# An antibody Fv against a Catenovulum DUF1904 protein

The binder covered a mostly helical surface of a DUF1904 domain-containing protein from an unclassified Catenovulum. One helix offered glutamates among small side chains, and a neighbouring helix end and loop presented tyrosines.

Target sequence: MPHLRLYAVSEAVAETLSETLLPELAQLTQSPLEDYNIQLIQSQFYQAGQKSQGNPQVEVLWFERALHIQNKCAKAITNALLPYYENTDIQVAFTVIGHKQYYINGEHF

Starting Fv: VH: EVQLQQSGAELVRPGASVKLSCTASGFTFTDYYMHWVKQRPEQGLEWIGRIYPKLGTTRYAPKFQDKATITADTSSNTAYLQLSSLTSEDTAVYYCTRGDPPPQLSFGYWGQGTTLTVSS VL: DIQMTQTTSSLSASLGDRVTISCRASQDIGNWLNWYQQKPDGTVKLLIYYASKLQSGVPSRFSGSGSGTDYSLTISNLEQEDIATYFCQQDDKFPFTFGGGTKLEIK

The predicted pose of the binder on its target:
């Protein structure tokens, strides 16, 4: 962990960000790169009774960081998507998971 | 000014290997994906694969997975395409490209191309 | 693999004409569609990315449109320098794939 869940982005973008964005986030958080992954979530968006493309969304599931670090991460994520999604709202949300709520092989942190 | 200077034309025999080069200038080489594209008149353009020089990680089109090896030398700002077990099907023009704009999926800058002829 | 189809392989037009080149994907590619120009000397140039975004330095007479599976490149006010072959390419999913090209000639 952290887990980055990506919505409304292409498969090619997701793979590319795993090589470009994840190292940057690992550096910003001073965490091992191997702790980071990207999960591409296939989804269908609806608005006003019709299918829509949706906006790019990134949900970061992680152990809490200081707000100034979280702000840098949110900016890095936004900047990585901005050149292709500049006419959309790029959405970044952080979901904080407590150490006792995260289990690996049946054991929590 | 971004420039991609490719190596000269190659004439090789079937079964041999060849290593084509693409020397980059005018940008920070390690920050950009380098792609290789094959062009034959009847088959059009085919994406071979890419390398991210900062990490040395590669991605290949499945058709080229056992044919091509892409490498980069960050000390000389040079990307390489090695083609093995050459056949007449490998006769083509090969382009190197730089990914642009971020996240670098389109091919913003192209080298001049290298003609490879495989002939017995 | 995503198949990219340009059904028109060759096109003739007059100077000053408006020309439209079509490209169809075998599945929805979400506007992940690029257009390239290859001059007769082999020089290749990115014109349009993300279906409709004009690359820096490309004349505004070039425009891209479309969505889903159907995309178009439009050249307004055709000029002599526009003699070239035009390729579409999808970058939605690996492997990246190209259309067969449309050769534009000026009569």
């Amino acid at each position: 962990m952290p887990h980055l869940r990506l919505y409304a982005v292409s498969e090619a973008v997701a793979e590319t960000l795993s090589e470009t964005l994840l190292p940057e986030l690992a550096q910003l958080t001073q965490s091992p790169l191997e702790d980071y992954n990207i999960q591409l979530i296939q989804s269908q968006f609806y608005q006003a009774g019709q299918k829509s493309q949706g906006n790019p969304q990134v949900e970061v599931l992680w152990f809490e960081r200081a707000l100034h670090i979280q702000n840098k991460c949110a900016k890095a994520i936004t900047n990585a998507l901005l050149p292709y999604y500049e006419n959309t709202d790029i959405q970044v949300a952080f979901t904080v998971i407590g150490h006792k709520q995260y289990y690996i092989n049946g054991e929590h942190f | 000014e971004v420039q991609l200077q490719q190596s000269g034309a190659e004439l090789v025999r079937p079964g041999a290997s060849v290593k084509l080069s693409c020397t980059a200038s005018g940008f920070t080489f390690t920050d950009y994906y380098m792609h290789w594209v094959k062009q034959r008149p009847e088959q059009g353009l085919e994406w071979i694969g890419r390398i991210y020089p900062k990490l040395g990680t590669t991605r290949y089109a499945p058709k080229f997975q056992d044919k091509a090896t892409i490498t980069a030398d960050t000390s000389s700002n040079t990307a390489y395409l090695q083609l093995s077990s050459l056949t007449s099907e490998d006769t083509a023009v090969y382009y190197c490209t730089r990914g642009d704009p971020p996240p670098q999926l389109s091919f913003g800058y192209w080298g001049q191309g290298t003609t490879l002829t495989v002939s017995s | 693999d995503i198949q990219m189809t340009q059904t028109t392989s060759s096109l003739s037009a007059s100077l000053g004409d408006r020309v439209t080149i079509s490209c169809r994907a075998s599945q929805d590619i979400g506007n992940w569609l690029n257009w390239y120009q290859q001059k007769p000397d082999g020089t290749v140039k990115l014109l349009i990315y993300y279906a409709s975004k004009l690359q820096s330095g490309v004349p505004s007479r070039f425009s891209g449109s479309g969505s889903g599976t159907d995309y178009s490149l439009t050249i307004s006010n055709l000029e002599q320098e526009d003699i070239a072959t035009y390729f579409c390419q999808q970058d939605d999913k690996f492997p990246f794939t190209f259309g067969g090209g449309t050769k534009l000639e000026i009569k």

The structures were modelled, and every effect on binding was predicted from them rather than measured. Numbering runs sequentially along each chain, without an antibody numbering scheme.

At the start, the heavy chain faced target E15, T16, E19 and T20, while light-chain CDR-L3 lay against target E11 and A12. Both chains converged on target Y84.

## CDR-L3 and CDR-H3

Per the model, light-chain F96R probably lowered affinity sharply relative to the starting design. The CDR-L3 phenylalanine had rested on target A12, and with arginine no reliable binding pose emerged. Alanine offers nothing to offset a charge, which may explain the loss.

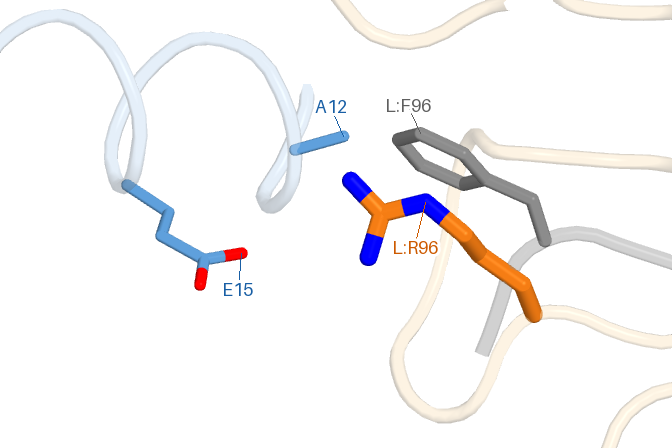
Light-chain F96R near target A12 and E15, with the old side chain gray, the new one orange and target residues blue. Dashes in these pictures mark polar contacts in a single prediction; the text follows the consensus of the predictions, so the two can differ.

Should the binder carry heavy-chain P101A/P103G, its affinity would be expected to fall steeply. In CDR-H3, the P101 backbone had hydrogen-bonded to target Y84, and P103 had packed against that tyrosine. The variant could not be placed with confidence. Losing both prolines may have loosened the loop, though their effects were not separated.

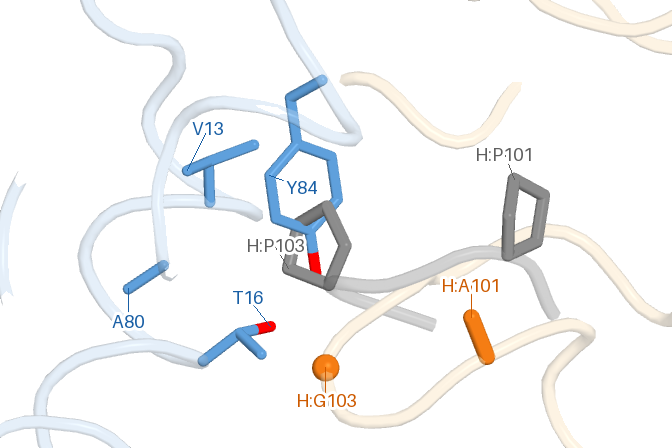
Heavy-chain P101A/P103G with target V13, T16, A80 and Y84.

## The light-chain edge and the centre of the site

Predicted binding for the light-chain W32F variant seemed stronger than for the starting design. The smaller CDR-L1 ring kept tryptophan's contacts with target S10, V13, Y84 and Y85. Light-chain Y50 and K53 gained hydrogen bonds to the backbone of target Y84 and P83, respectively, and heavy-chain L105 now packed against target Y84. Less bulk may have let these neighbours settle closer. W32F was carried forward.

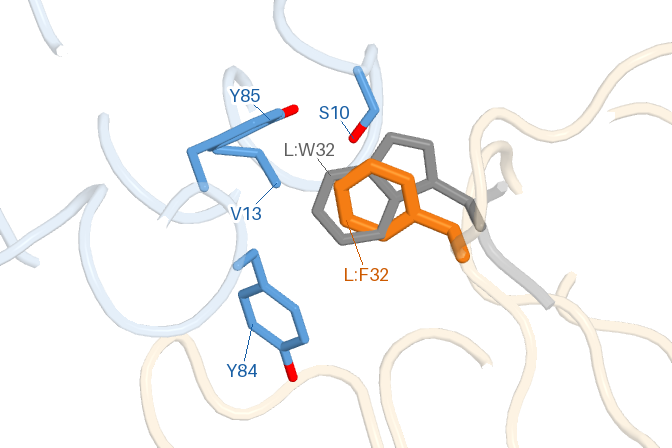
Light-chain W32F among target S10, V13, Y84 and Y85.

Heavy-chain R50N with light-chain F94Y/F96Y probably cut affinity far below that of the best design so far, according to the model. The CDR-H2 arginine had hydrogen-bonded to target T16, both phenylalanines had touched target A12, and light-chain F94 had also reached target E15. No dependable pose remained. Removing a positive charge near an acidic helix and adding hydroxyls beside an alanine could each have hurt.

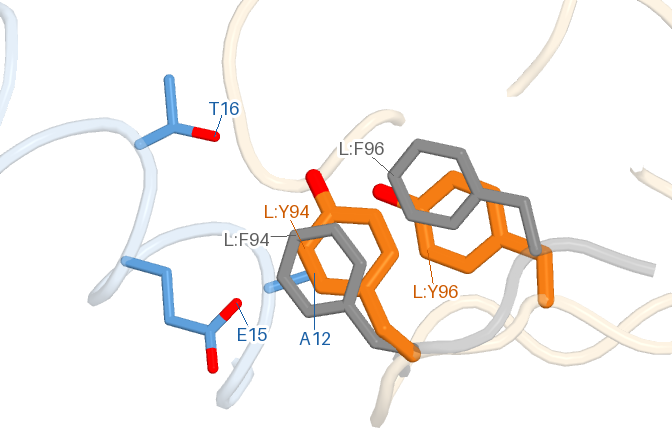
Light-chain F94Y/F96Y beside target A12, E15 and T16.

With light-chain K53R, affinity was expected to drop a long way. This CDR-L2 lysine had formed a salt bridge with target E86 and a hydrogen bond to the target P83 backbone. Arginine kept the charge, yet the complex became uncertain. Its broader, flatter tip may not have fitted where the lysine did.

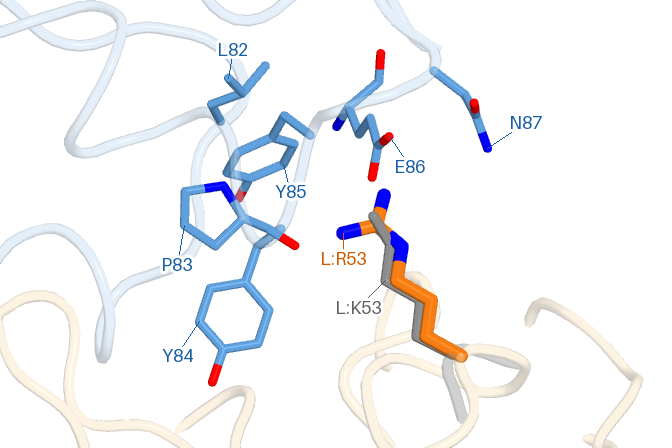
Light-chain K53R, laid onto the earlier design's pose, with target P83, Y84, Y85 and E86.

## CDR-H3 and CDR-L2

Modelled binding for heavy-chain Q104G/F107L seemed stronger than for the best design so far. Before and after, CDR-H3 position 104 only grazed target Y84, and position 107 made no lasting target contact. Elsewhere in the heavy chain, P101 gained packing on target P83 and Y84, and R50 traded its hydrogen bond with target T16 for a salt bridge with target E15. Heavy-chain Y33 and L105 lost packing on target E19 and T16, respectively. The benefit was presumably indirect, perhaps through loop shape, and both changes were kept.

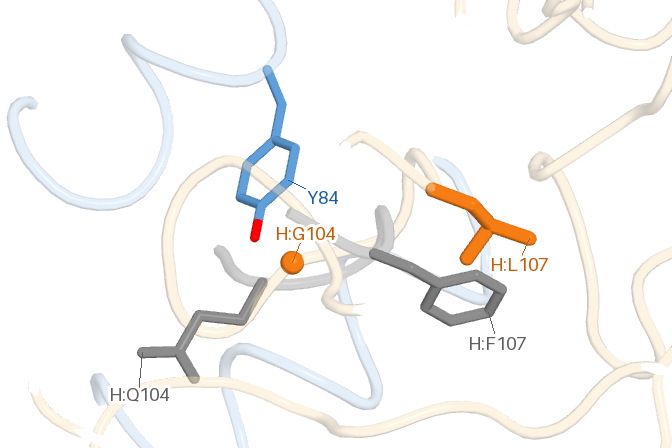
Heavy-chain Q104G/F107L with target Y84.

The model indicated that heavy-chain P102E probably lowered affinity. Both proline and glutamate merely brushed target Y84. Heavy-chain R50 regained its hydrogen bond to target T16 but lost its salt bridge with target E19. A freer backbone, or added negative charge facing an acidic target, could have been responsible.

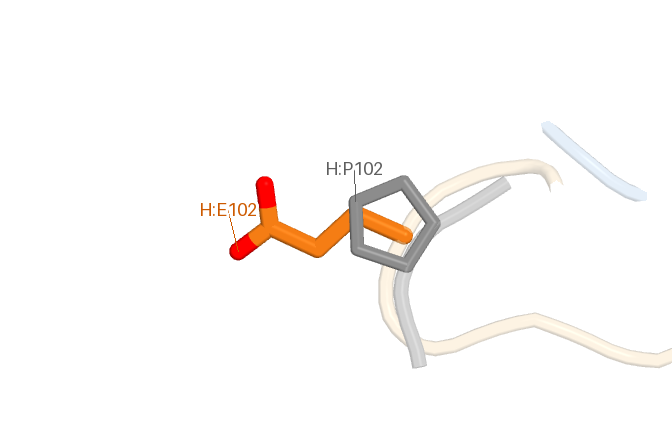
Heavy-chain P102E, with no target residue close enough to draw.

Should the binder carry light-chain S52N, its predicted affinity would hold about steady. Neither small polar residue made a stable target contact from this CDR-L2 position, consistent with the lack of effect. Serine was retained.

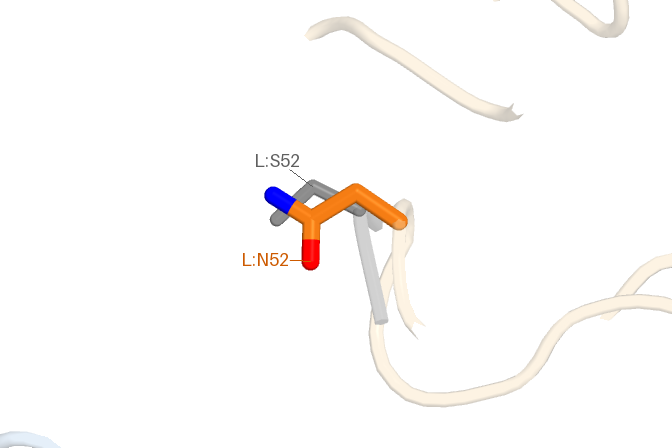
Light-chain S52N, with no target residue near enough to show.

## The loops around the two helices

Computed binding for heavy-chain Y52R with light-chain D28T seemed much weaker than for the best design so far. The CDR-H2 tyrosine had lain across target E19 and T20. Arginine still touched E19 and hydrogen-bonded to its backbone, but left T20. In CDR-L1, threonine lost the aspartate's marginal contact with target Q53. Losing the ring seemed the likelier cause, although it was not isolated.

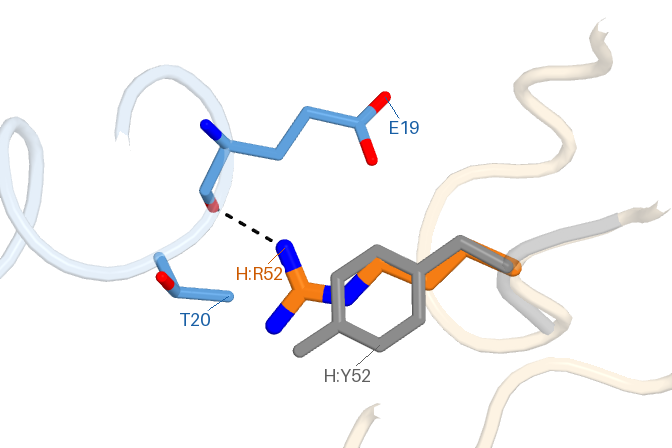
Heavy-chain Y52R beside target E19 and T20.

Per the model, heavy-chain P102F with light-chain F96Y probably reduced affinity greatly. The original residues had only skimmed target Y84 and A12, respectively, yet the variant had no trustworthy pose. Such light contacts did not explain the loss. Either residue may have mattered for the antibody's own shape.

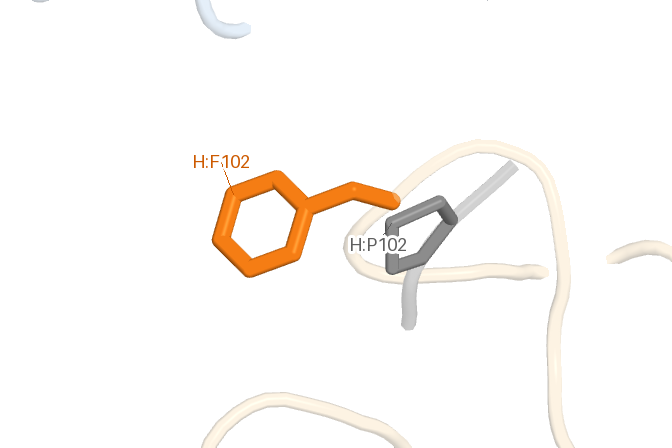
Heavy-chain P102F, with no target residue within drawing range.

With heavy-chain Y33F/D100G and light-chain S52N, affinity was expected to fall steeply. In CDR-H1, phenylalanine packed on target T16, E19 and T20 but lacked tyrosine's hydrogen bond to E19. The other two positions had no steady target contact before or after. CDR-H3 nevertheless rearranged: heavy-chain P101 left target P83 and Y84, which heavy-chain P103 and G104 engaged instead. Heavy-chain R50 also swapped its salt bridge with target E15 for a hydrogen bond to target T16. Since S52N alone had been neutral, suspicion fell on the heavy-chain pair.

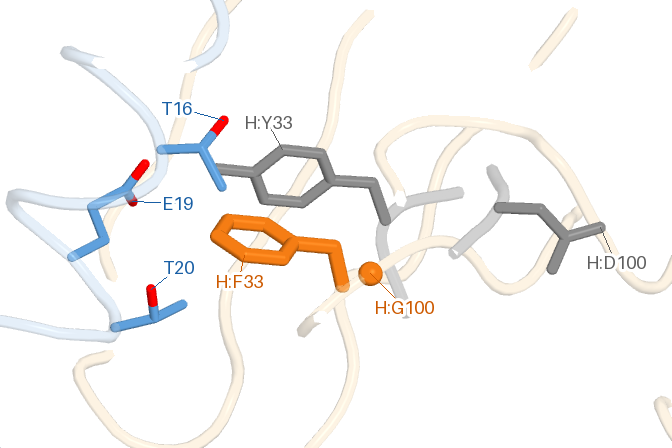
Heavy-chain Y33F/D100G with target T16, E19 and T20.

Predicted binding for heavy-chain T57Y/P101F with light-chain D92T seemed stronger than for the best design so far. Position 57 in CDR-H2 exchanged a hydrogen bond to target E19 for ring packing against it, while F101 gave up the proline's contacts with target P83 and Y84. Light-chain T92 preserved the backbone hydrogen bonds to target E11 and A12 while removing a negative charge near that glutamate.

Elsewhere, heavy-chain Y33 and L55 gained packing on target T20 and P23, respectively, and heavy-chain P103 left target T16 and T20. Heavy-chain R50 again traded target E15 for T16. All three changes were carried forward, their separate contributions unresolved.

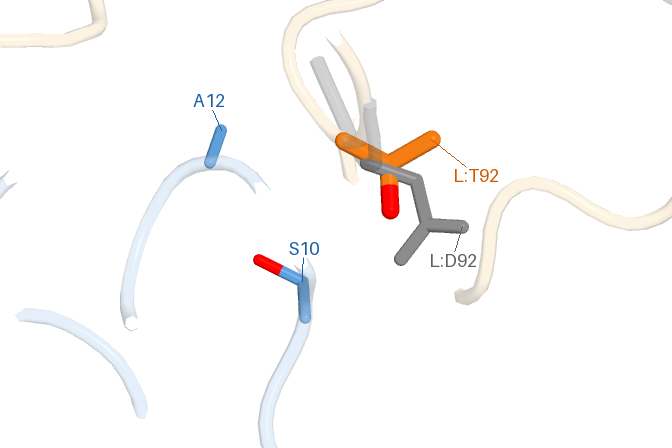
Light-chain D92T next to target S10 and A12.

In the model, heavy-chain Y33T/Y52R with light-chain T92S probably weakened binding a great deal. Heavy-chain T33 lost tyrosine's whole hold on target T16, E19 and T20. Light-chain S92 kept the backbone bond to target A12 but not to E11, and heavy-chain R50, P103 and L105 also shed contacts. New salt bridges, from heavy-chain R52 to target E19 and light-chain K93 to target E11, did not compensate. This suggested that aromatic cover of the helix mattered more than extra charge pairs.

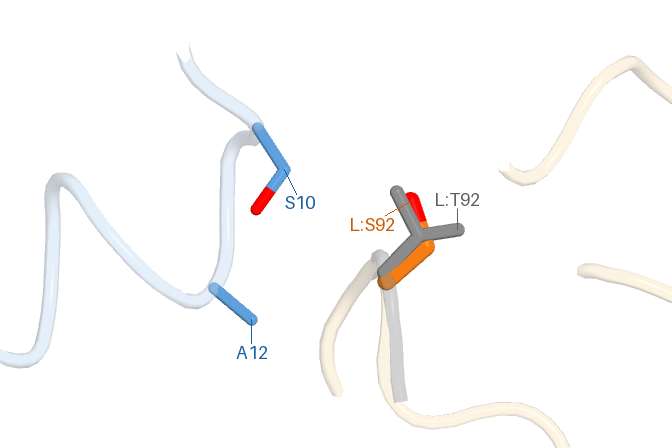
Light-chain T92S next to target S10 and A12.

Should the binder carry heavy-chain Y33F with light-chain T92D, its affinity would be expected to fall. Phenylalanine kept the packing on target T16, E19 and T20 without the hydrogen bond to E19. Aspartate retained the backbone bond to target A12 but lost the one to E11, possibly through repulsion between the two acids.

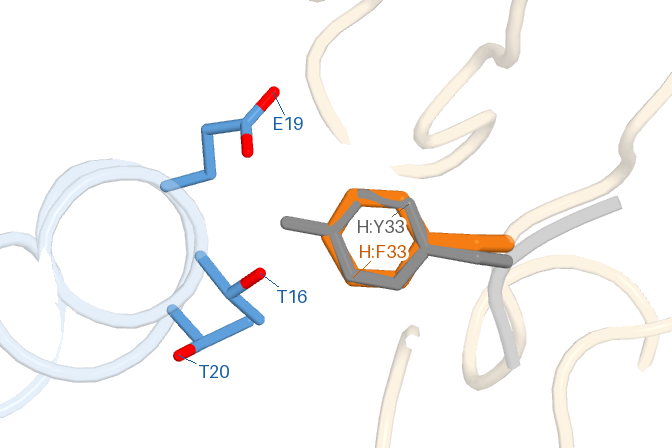
Heavy-chain Y33F against target T16, E19 and T20.

Modelled binding for heavy-chain Y33F alone seemed level with the best design so far. The ring again covered target T16, E19 and T20, so the lost hydrogen bond to E19 appeared dispensable. This implicated light-chain T92D in the preceding decline and, less directly, heavy-chain D100G in the earlier one. Tyrosine stayed.

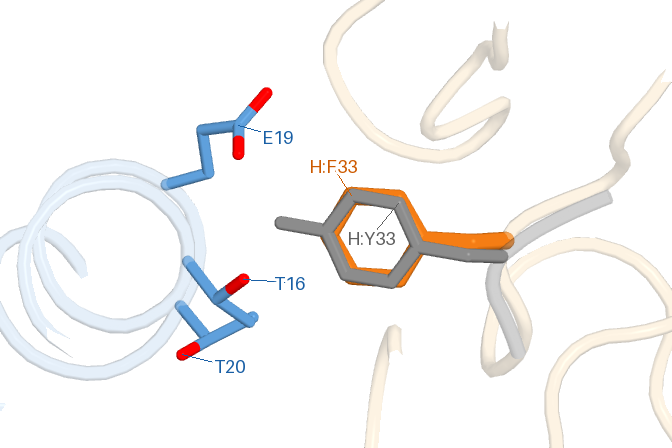
Heavy-chain Y33F with target T16, E19 and T20.

Per the model, heavy-chain F101P probably left affinity about unchanged. Proline restored packing on target P83, where phenylalanine had made no steady contact. Heavy-chain P103 moved from target Y84 to T20, while light-chain Y50 picked up Y84. These shifts may have cancelled, and they suggested that the earlier gain came from heavy-chain T57Y, light-chain D92T or both. Phenylalanine stayed.

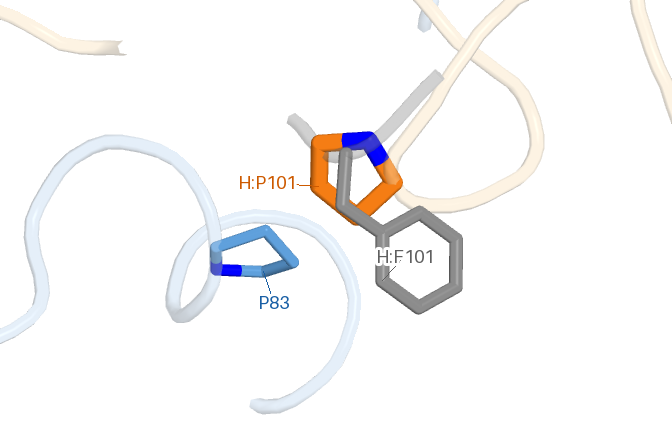
Heavy-chain F101P near target P83.

## What the target wants from a binder

The best design overall carried heavy-chain T57Y/P101F/Q104G/F107L and light-chain W32F/D92T. It was predicted to bind far better than the start, with a confidently modelled interface.

Final Fv: VH: EVQLQQSGAELVRPGASVKLSCTASGFTFTDYYMHWVKQRPEQGLEWIGRIYPKLGYTRYAPKFQDKATITADTSSNTAYLQLSSLTSEDTAVYYCTRGDFPPGLSLGYWGQGTTLTVSS VL: DIQMTQTTSSLSASLGDRVTISCRASQDIGNFLNWYQQKPDGTVKLLIYYASKLQSGVPSRFSGSGSGTDYSLTISNLEQEDIATYFCQQDTKFPFTFGGGTKLEIK

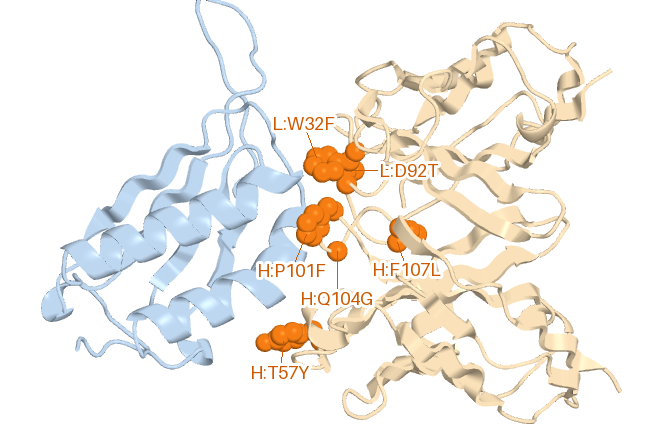
The whole final complex, with the target pale blue, the binder pale orange and side chains that differ from the start as orange spheres.

Along target T16, E19 and T20, the predictions favored aromatic rings at heavy-chain 33 and 52, and possibly 57. Tyrosine or phenylalanine served at 33. Heavy-chain R50 and R59 supplied positive charge for target E19 and E15.

Around target S10 to V13, they favored phenylalanine over tryptophan at light-chain 32, phenylalanines left in place at light-chain 94 and 96, and threonine over aspartate at light-chain 92, whose backbone bonded to the target's. At target P83 to E86, they favored light-chain K53 and a CDR-H3 with P102, P103 and L105, supported by the G104/L107 pair. Heavy-chain 101 and light-chain 52 tolerated the alternatives tried alone.

The predictions argued against arginine at light-chain 53 or 96, and against acids at light-chain 92 or heavy-chain 102. On evidence from combined changes only, they also discouraged tyrosine at light-chain 96, arginine at heavy-chain 52, a small residue at heavy-chain 33, glycine at heavy-chain 100, and removing heavy-chain P101 and P103 together.